An arginine sits at the very end of the target chain, offering a positive charge beside a patch of methionine and phenylalanine side chains. The target is a thioredoxin-like [2Fe-2S] ferredoxin from Peptostreptococcaceae, possibly one domain of the full protein, and the binder is a nanobody of 113 residues. Every structure and binding outcome here is a computed prediction, and none comes from an experiment.

Target sequence: MKNLNIDICCGARCTMMGAVDLLEKAESFKSVFPDDNIIVQVVPCTQECKGTKTSAAPIVTINNEKMLNATPQKVMEKMMEVLR

Starting nanobody: QVQLQESGGGLVQPGGSLRLSCAASGTGADLEAMGWYRQAPGKERELVASIILDDFILYAESVEGRFTISRDNVKNTLYLQMNSLKPEDTAMYYCRDERRKSWGQGTQVTVSS

A model of the two together, with the target as the first chain:
């Protein structure tokens, strides 16, 4: 049994940049890997993407490792590194 | 239990192609979360490619653009199409059911002049 914790930012910019799709993909892993402890949470905006020179959105944290500019491929790759 | 059997390995010249197959059988066999791994002599087993559900495919950086993972749910078979093979691709190749964490027995791929 592996432990996977995923926090997905629910801020407006992160949502606009695709956080909803990331949430849906992460939630689907619960049904694909029922024997692993997968916790998916939506978390408040940390405002890290506000006023920056480079876009940081969407922001996802996986097992306390922050991922900026998250994409479905990056998120799923990291999730599989934890679950395999 | 799910049983996995790889086939399609062999000896091939650099630049050549091979297609590996992994036949899945047994009660409850499905291909929802599958992967190909390889282990070269003296190295740790490493991920080559994985396919999760219908819409998520991962490749190791070293094989991206050359290898293609796919599956046929009617035949319950996972495939790895390997093109532009290099000597560094020489390894024992294993398929894995990522949900059940079960392994096949492996098929040898050797890329040599």
């Amino acid at each position: 049994m592996k432990n996977l914790n995923i926090d997905i930012c629910c801020g407006a910019r992160c949502t606009m940049m695709g956080a909803v799709d990331l949430l849906e993909k992460a939630e689907s892993f619960k049904s694909v890997f029922p024997d692993d402890n997968i916790i998916v949470q939506v978390v408040p905006c940390t405002q890290e993407c506000k006023g920056t020179k480079t876009s940081a959105a969407p922001i996802v944290t996986i097992n306390n490792e922050k991922m900026l500019n998250a994409t479905p491929q990056k998120v799923m790759e990291k999730m599989m590194e934890v679950l395999r | 239990q799910v049983q996995l059997q790889e086939s399609g390995g062999g000896l091939v010249q650099p630049g050549g192609s091979l297609r590996l197959s992994c036949a899945a059988s047994g009660t409850g066999a499905d291909l929802e979360a599958m992967g190909w791994y390889r282990q070269a002599p003296g190295k740790e087993r490493e991920l080559v490619a994985s396919i999760i559900l219908d819409d998520f495919i991962l490749y190791a950086e070293s094989v991206e653009g050359r290898f293609t993972i796919s599956r046929d749910n009617v035949k319950n078979t996972l495939y790895l199409q390997m093109n532009s093979l290099k000597p560094e691709d020489t390894a024992m190749y294993y398929c894995r059911d990522e949900r059940r964490k079960s392994w096949g027995q492996g098929t040898q791929v050797t890329v040599s002049s």

Numbering runs sequentially along each chain, without an antibody scheme. The arginine is the target's R84, and the patch includes its helical F29, M76 and M80 and loop residue F33.

In the starting model, the binder's CDR2 covers much of this surface: I52 rests on F29 and M80, L53 on V32, F56 on M76, and L58 on E77 and M80, while D55 forms a salt bridge with K25. The binder's A33, in CDR1, meets F33, and its framework Y37 hydrogen-bonds to R84. From CDR3, E98 lies against M80, R99 reaches V32 and P34, and K101 engages D36 and L83. Each candidate alters the binder and is compared with the working design, the best so far.

What happens with S to G at position 50, I to T at 52 and R to T at 99?

Prediction: The combination is computed to be strongly unfavorable. It yields no reliable pose, so only the old contacts can guide us. The binder's S50 merely grazes the target's R84, but I52 covers F29 and M80, and R99 hydrogen-bonds to the backbone of V32. Threonine is more polar than isoleucine and much shorter than arginine, so either loss could matter.

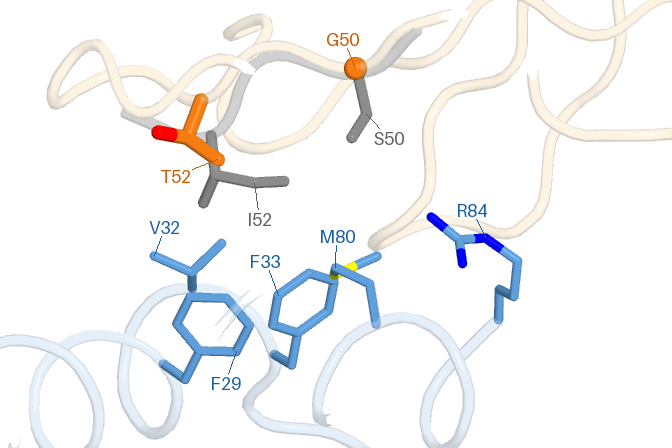
I to T at 52 and S to G at 50, overlaid on the earlier pose near F29, M80 and R84, with old side chains gray, new ones orange and target residues blue. Here and below, any dashes link polar atoms that lie close in one sampled model; some don't hold up in repeat predictions, and the text doesn't count them.

What about A to F at position 33, E to V at 98 and R to F at 99?

Prediction: These substitutions are predicted to be severely damaging, and the complex cannot be modelled with confidence. A ring may be too bulky where the binder's A33 meets the target's F33, and phenylalanine cannot make R99's side-chain hydrogen bonds. E98's contact with M80 is also at stake, so the blame stays shared.

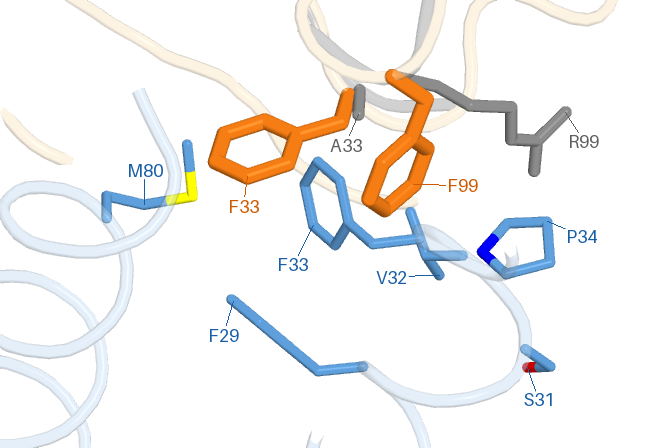
R to F at 99 and A to F at 33, overlaid on the earlier pose near the target's V32, F33 and P34.

How does the binder fare with F to A at position 56, L to R at 58 and E to N at 98?

Prediction: The computed effect is highly unfavorable, with no dependable pose. All these binder residues originally lie against one target helix, at M76, E77 or M80. Removing the ring probably uncovers nonpolar surface, and the new arginine may be repelled by the target's R84.

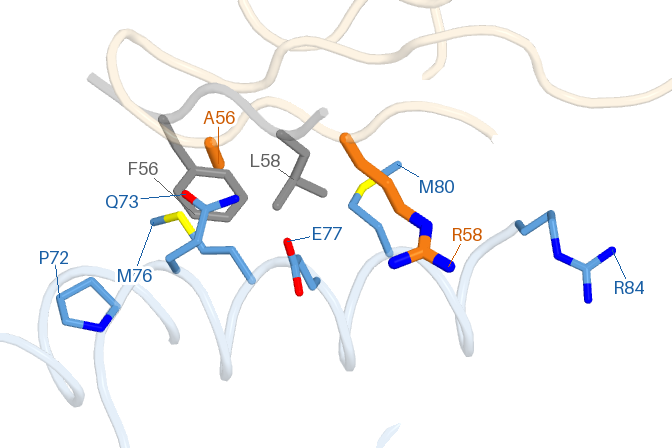
L to R at 58 and F to A at 56, with target residues M76, E77, M80 and R84.

Suppose we take S to K at position 50 and R to K at 96?

Prediction: The pair is predicted to be very damaging. Both original binder residues only brush the target's R84, yet the candidate has no trustworthy pose. Position 96 keeps its charge while position 50 gains one, making repulsion from R84 a plausible but unisolated cause.

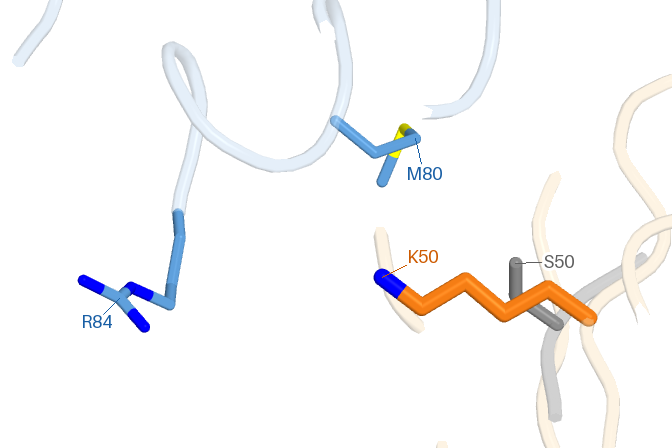
S to K at 50, with the target's M80 and R84.

What follows from I to V at position 52 and L to S at 58?

Prediction: This candidate is predicted to be tolerated, with no real gain, so the working design stays. The binder's V52 still covers F29 and M80. S58 gives up leucine's packing on E77 and M80 and only skims Q73 and E77, while the backbone of the binder's I57 gains a hydrogen bond to Q73. Leucine seems dispensable here.

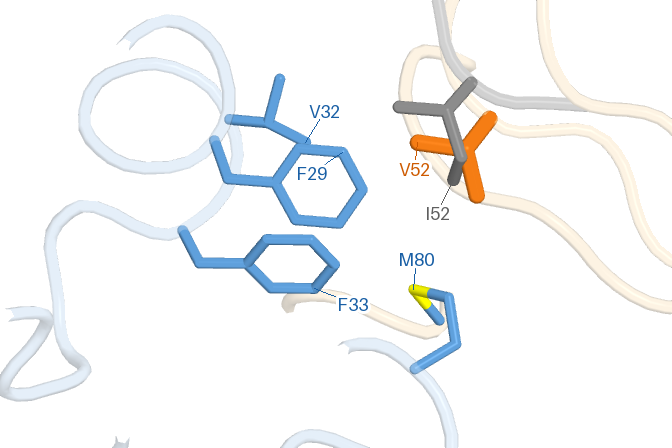
I to V at 52, with target residues F29, V32, F33 and M80.

And L to E at position 58, on its own?

Prediction: Glutamate is computed to be favorable, and this becomes the working design. The binder's E58 leaves M80, stays against E77 despite their like charges, and forms a salt bridge with the target's R84. The bond from I57 to Q73 appears again, but it brought no net gain in the previous candidate, so the salt bridge is the likelier explanation.

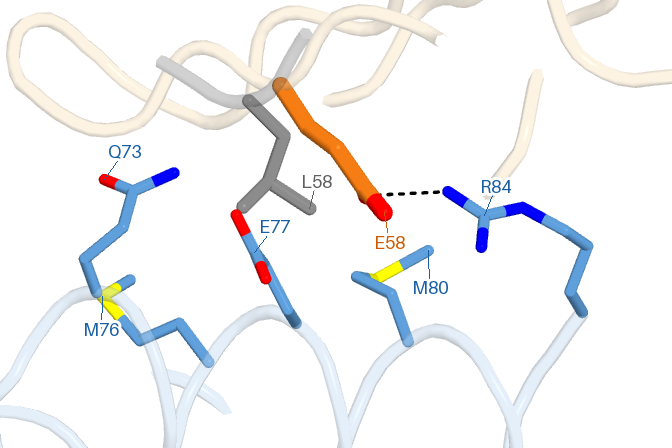
L to E at 58, with the target's E77, M80 and R84.

What do S to D at position 50 and K to R at 101 do?

Prediction: Together they are predicted to be advantageous, and both are carried forward. The binder's S50, by now hydrogen-bonded to the target's R84, becomes an aspartate that forms a salt bridge with it. R101 repeats what lysine does, lying against K2, pairing with D36 and bonding to the backbone of L83. The visible change is at 50, though neither substitution is tested alone.

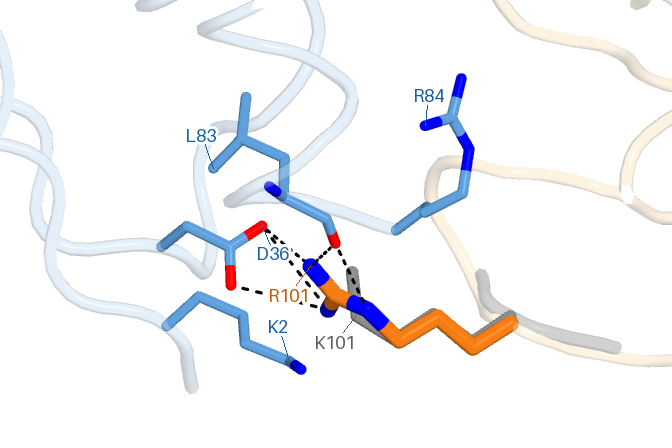
K to R at 101, with target residues K2, D36, L83 and R84.

Where do F to N at position 56 and E to P at 98 lead?

Prediction: The result is computed to be sharply unfavorable. In the working design, the binder's F56 spreads over Q73, M76, E77 and M80, whereas N56 keeps only M76 and turns to hydrogen-bond with K25. P98 trades M80 for F33 and R84. Despite some new packing by the binder's I52 and L53, its Y37 loses the bond to R84 and its D55 the bridge to K25, suggesting a shifted interface.

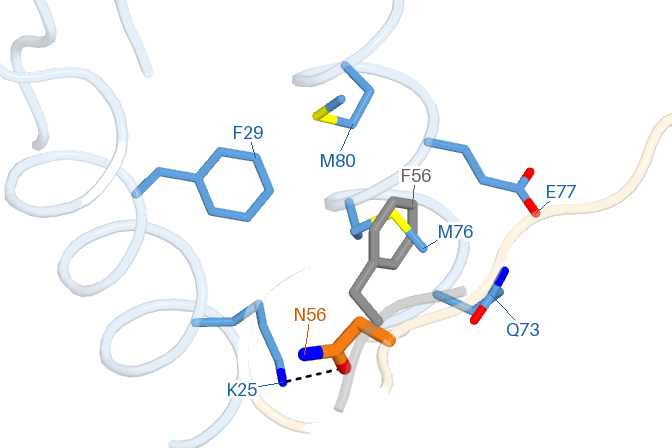
F to N at 56, with the target's K25, Q73, M76, E77 and M80.

What if we make D to R at position 50 and F to H at 56?

Prediction: Heavy damage is predicted. The binder's R50 reaches M80 but puts a positive charge where aspartate had paired with the target's R84, and both Y37 and E58 lose their hold on that arginine. The smaller, more polar H56 retains only M76. Repulsion and thinner packing probably both contribute.

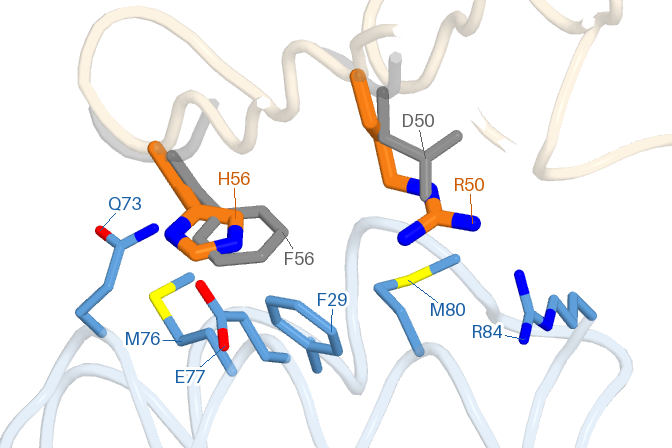
F to H at 56 and D to R at 50, with target residues M76, M80 and R84.

How about D to N at position 30 with I to V at 52?

Prediction: Both together are predicted to be tolerated, without displacing the working design. Binder position 30, in CDR1, has no lasting contact in either form. V52 keeps F29 and M80 but no longer reaches the target's F33, which isoleucine touches in the working design.

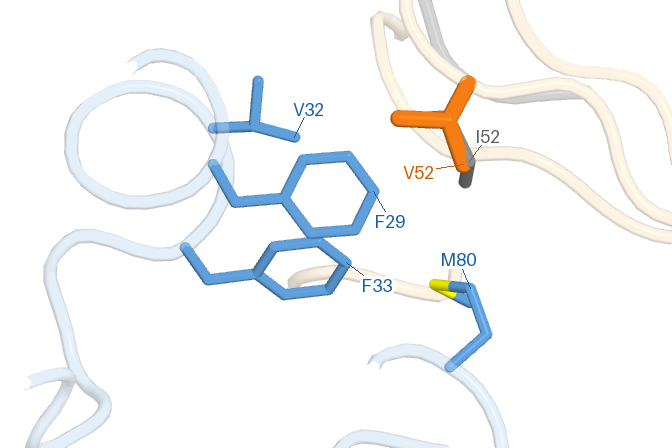
I to V at 52, beside the target's F29, F33 and M80.

What does I to V at position 52 do alone?

Prediction: Its computed effect is neutral, and it is not kept. Again the binder's V52 holds F29 and M80 and lets go of F33, while its L53 picks up the target's S28. A branched nonpolar side chain can apparently be one carbon shorter here.

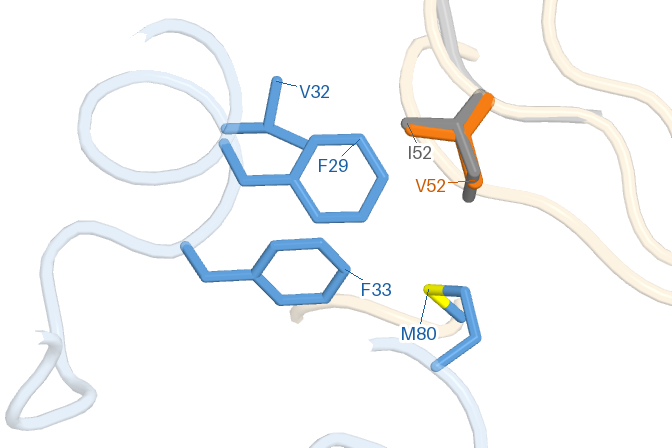
I to V at 52, with F29, V32, F33 and M80 of the target.

And D to N at position 30 alone?

Prediction: This substitution is predicted to be tolerated, leaving the working design as it is. Neither side chain consistently touches the target, which probably explains why removing the charge matters so little.

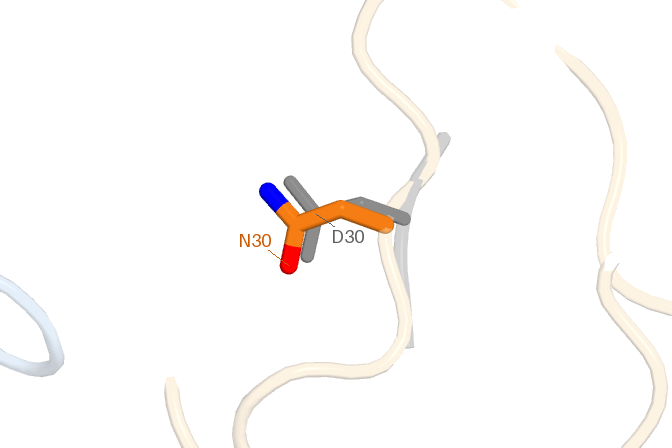
D to N at 30, with no target residue near enough to draw.

What comes of R to E at position 101?

Prediction: The reversal is computed to be unfavorable. The binder's E101 gains a salt bridge with the target's K2 but forfeits arginine's bridge to D36 and its hydrogen bond to the backbone of L83. The binder's Y37 also loses its bond to R84. An acid cannot donate to a backbone carbonyl, and the new pairing seems too little compensation.

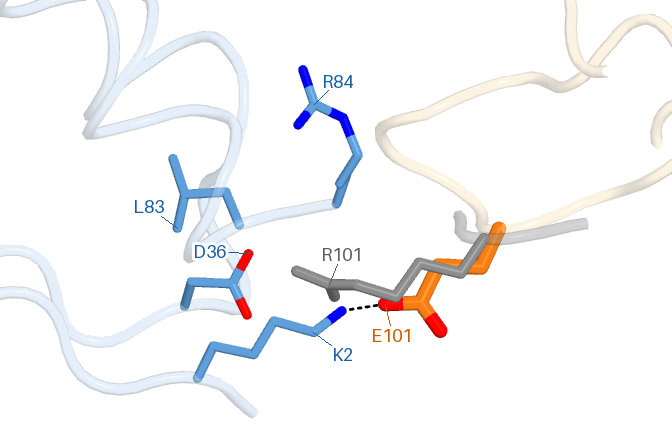
R to E at 101, with the target's K2, D36, L83 and R84.

What should we expect from E to M at position 32 and E to R at 58?

Prediction: This pair is predicted to be seriously damaging. The binder's M32 settles against the target's V32, which glutamate had hardly reached. R58 remains against E77, but the salt bridge to R84 gives way to neighboring positive charges. Given the earlier gain from glutamate, position 58 is the likelier cause.

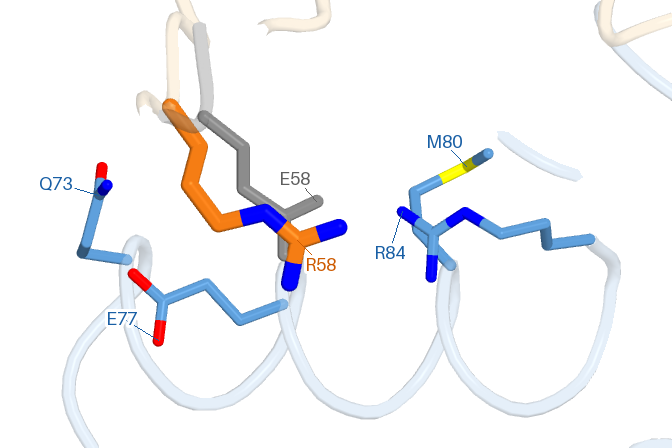
E to R at 58, with target residues E77, M80 and R84.

What about I to V at position 52, L to G at 53 and D to E at 54?

Prediction: The set is computed to be favorable and is carried forward whole. The binder's V52 covers F29, F33 and M80 as isoleucine does, G53 nearly abandons V32, and position 54 stays without a stable partner. F56 adds the target's F29, while Y37 loses its packing against R84. Glycine might let CDR2 settle differently, but the contacts do not clearly explain the gain.

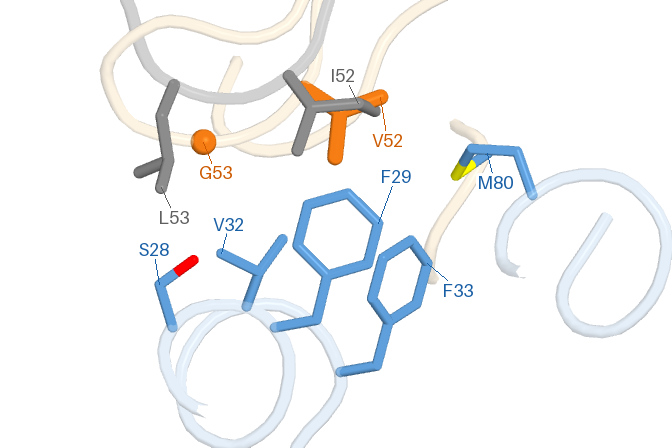
I to V at 52 and L to G at 53, with the target's F29, V32, F33 and M80.

How do G to K at position 53 and D to V at 55 compare?

Prediction: They are predicted to be damaging. The binder's K53 restores packing on V32, and its V52 moves from F33 toward V32. V55 only glances off S28, F29 and M76, and aspartate's salt bridge with the target's K25 is gone. Losing that bridge, or glycine's flexibility, could account for the decline.

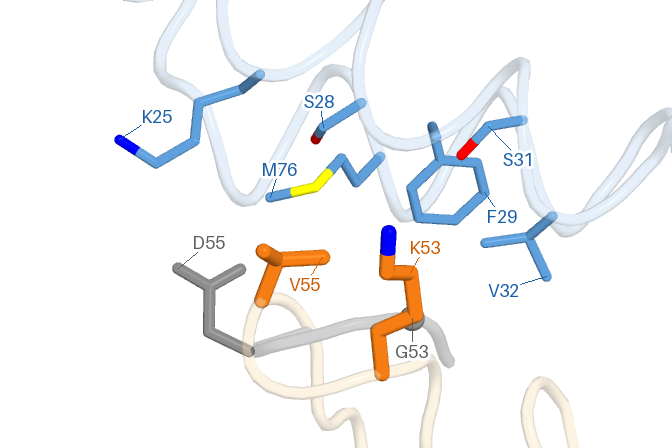
G to K at 53 and D to V at 55, with target residues K25, S28, F29 and V32.

What happens with F to R at position 56 and R to Y at 99?

Prediction: The pair is computed to be deeply unfavorable, and no credible pose emerges. Arginine is probably a poor replacement for the binder's F56 among the target's F29, M76 and M80. Tyrosine may also fail to reproduce R99's bond to the V32 backbone and its fit against F33 and P34.

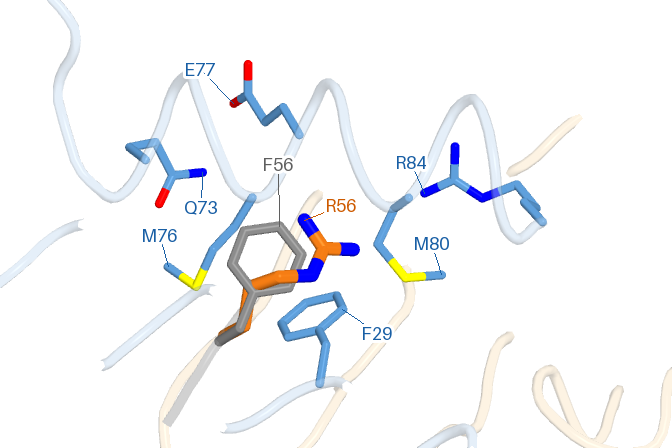
F to R at 56, with the target's F29, Q73, M76, E77 and M80.

What follows from V to S at position 52, F to M at 56 and I to M at 57?

Prediction: These substitutions are predicted to be greatly damaging, and the binder's placement becomes uncertain. Serine removes nonpolar bulk from the target's F29, F33 and M80, while flexible methionine replaces the flat ring at 56. The binder's I57 bonds to Q73 through its backbone, which methionine could in principle preserve, so suspicion falls mainly on 52 and 56.

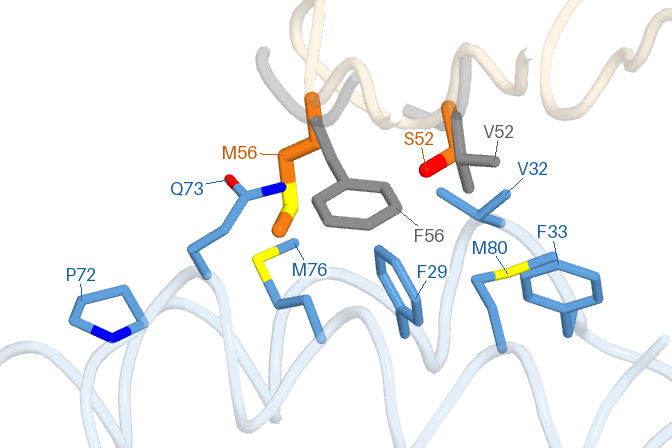
F to M at 56 and V to S at 52, overlaid on the earlier pose near the target's F29, F33, M76 and M80.

The best design overall carries S to D at position 50, I to V at 52, L to G at 53, D to E at 54, L to E at 58 and K to R at 101. It is predicted to be far more favorable than the starting nanobody, and its interface is modelled with confidence.

Final nanobody: QVQLQESGGGLVQPGGSLRLSCAASGTGADLEAMGWYRQAPGKERELVADIVGEDFIEYAESVEGRFTISRDNVKNTLYLQMNSLKPEDTAMYYCRDERRRSWGQGTQVTVSS

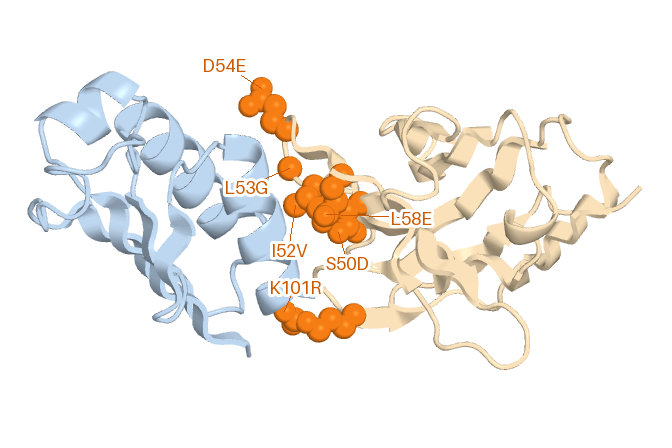
The whole final complex, with the target pale blue, the binder pale orange and side chains that differ from the start as orange spheres.

What, then, does this target want? The predictions favor a nonpolar center, with valine or isoleucine at binder position 52 and phenylalanine at 56 covering the target's F29, F33, M76 and M80. They favor acids at 50 and 58 around the target's R84, supported by the binder's Y37. At the edges, they favor aspartate at 55 for K25, arginine at 99 for the V32 backbone, and a basic side chain at 101 for D36 and L83. The binder's A33 and E98 also remain in contact, while position 30 accepts aspartate or asparagine.

The predictions argue against positive charge at 50 or 58, an acid at 101, polar residues at 52, and replacing F56 or R99. Apart from the warning at 101, these rest on substitutions made in groups, so they are inferences from recurring patterns.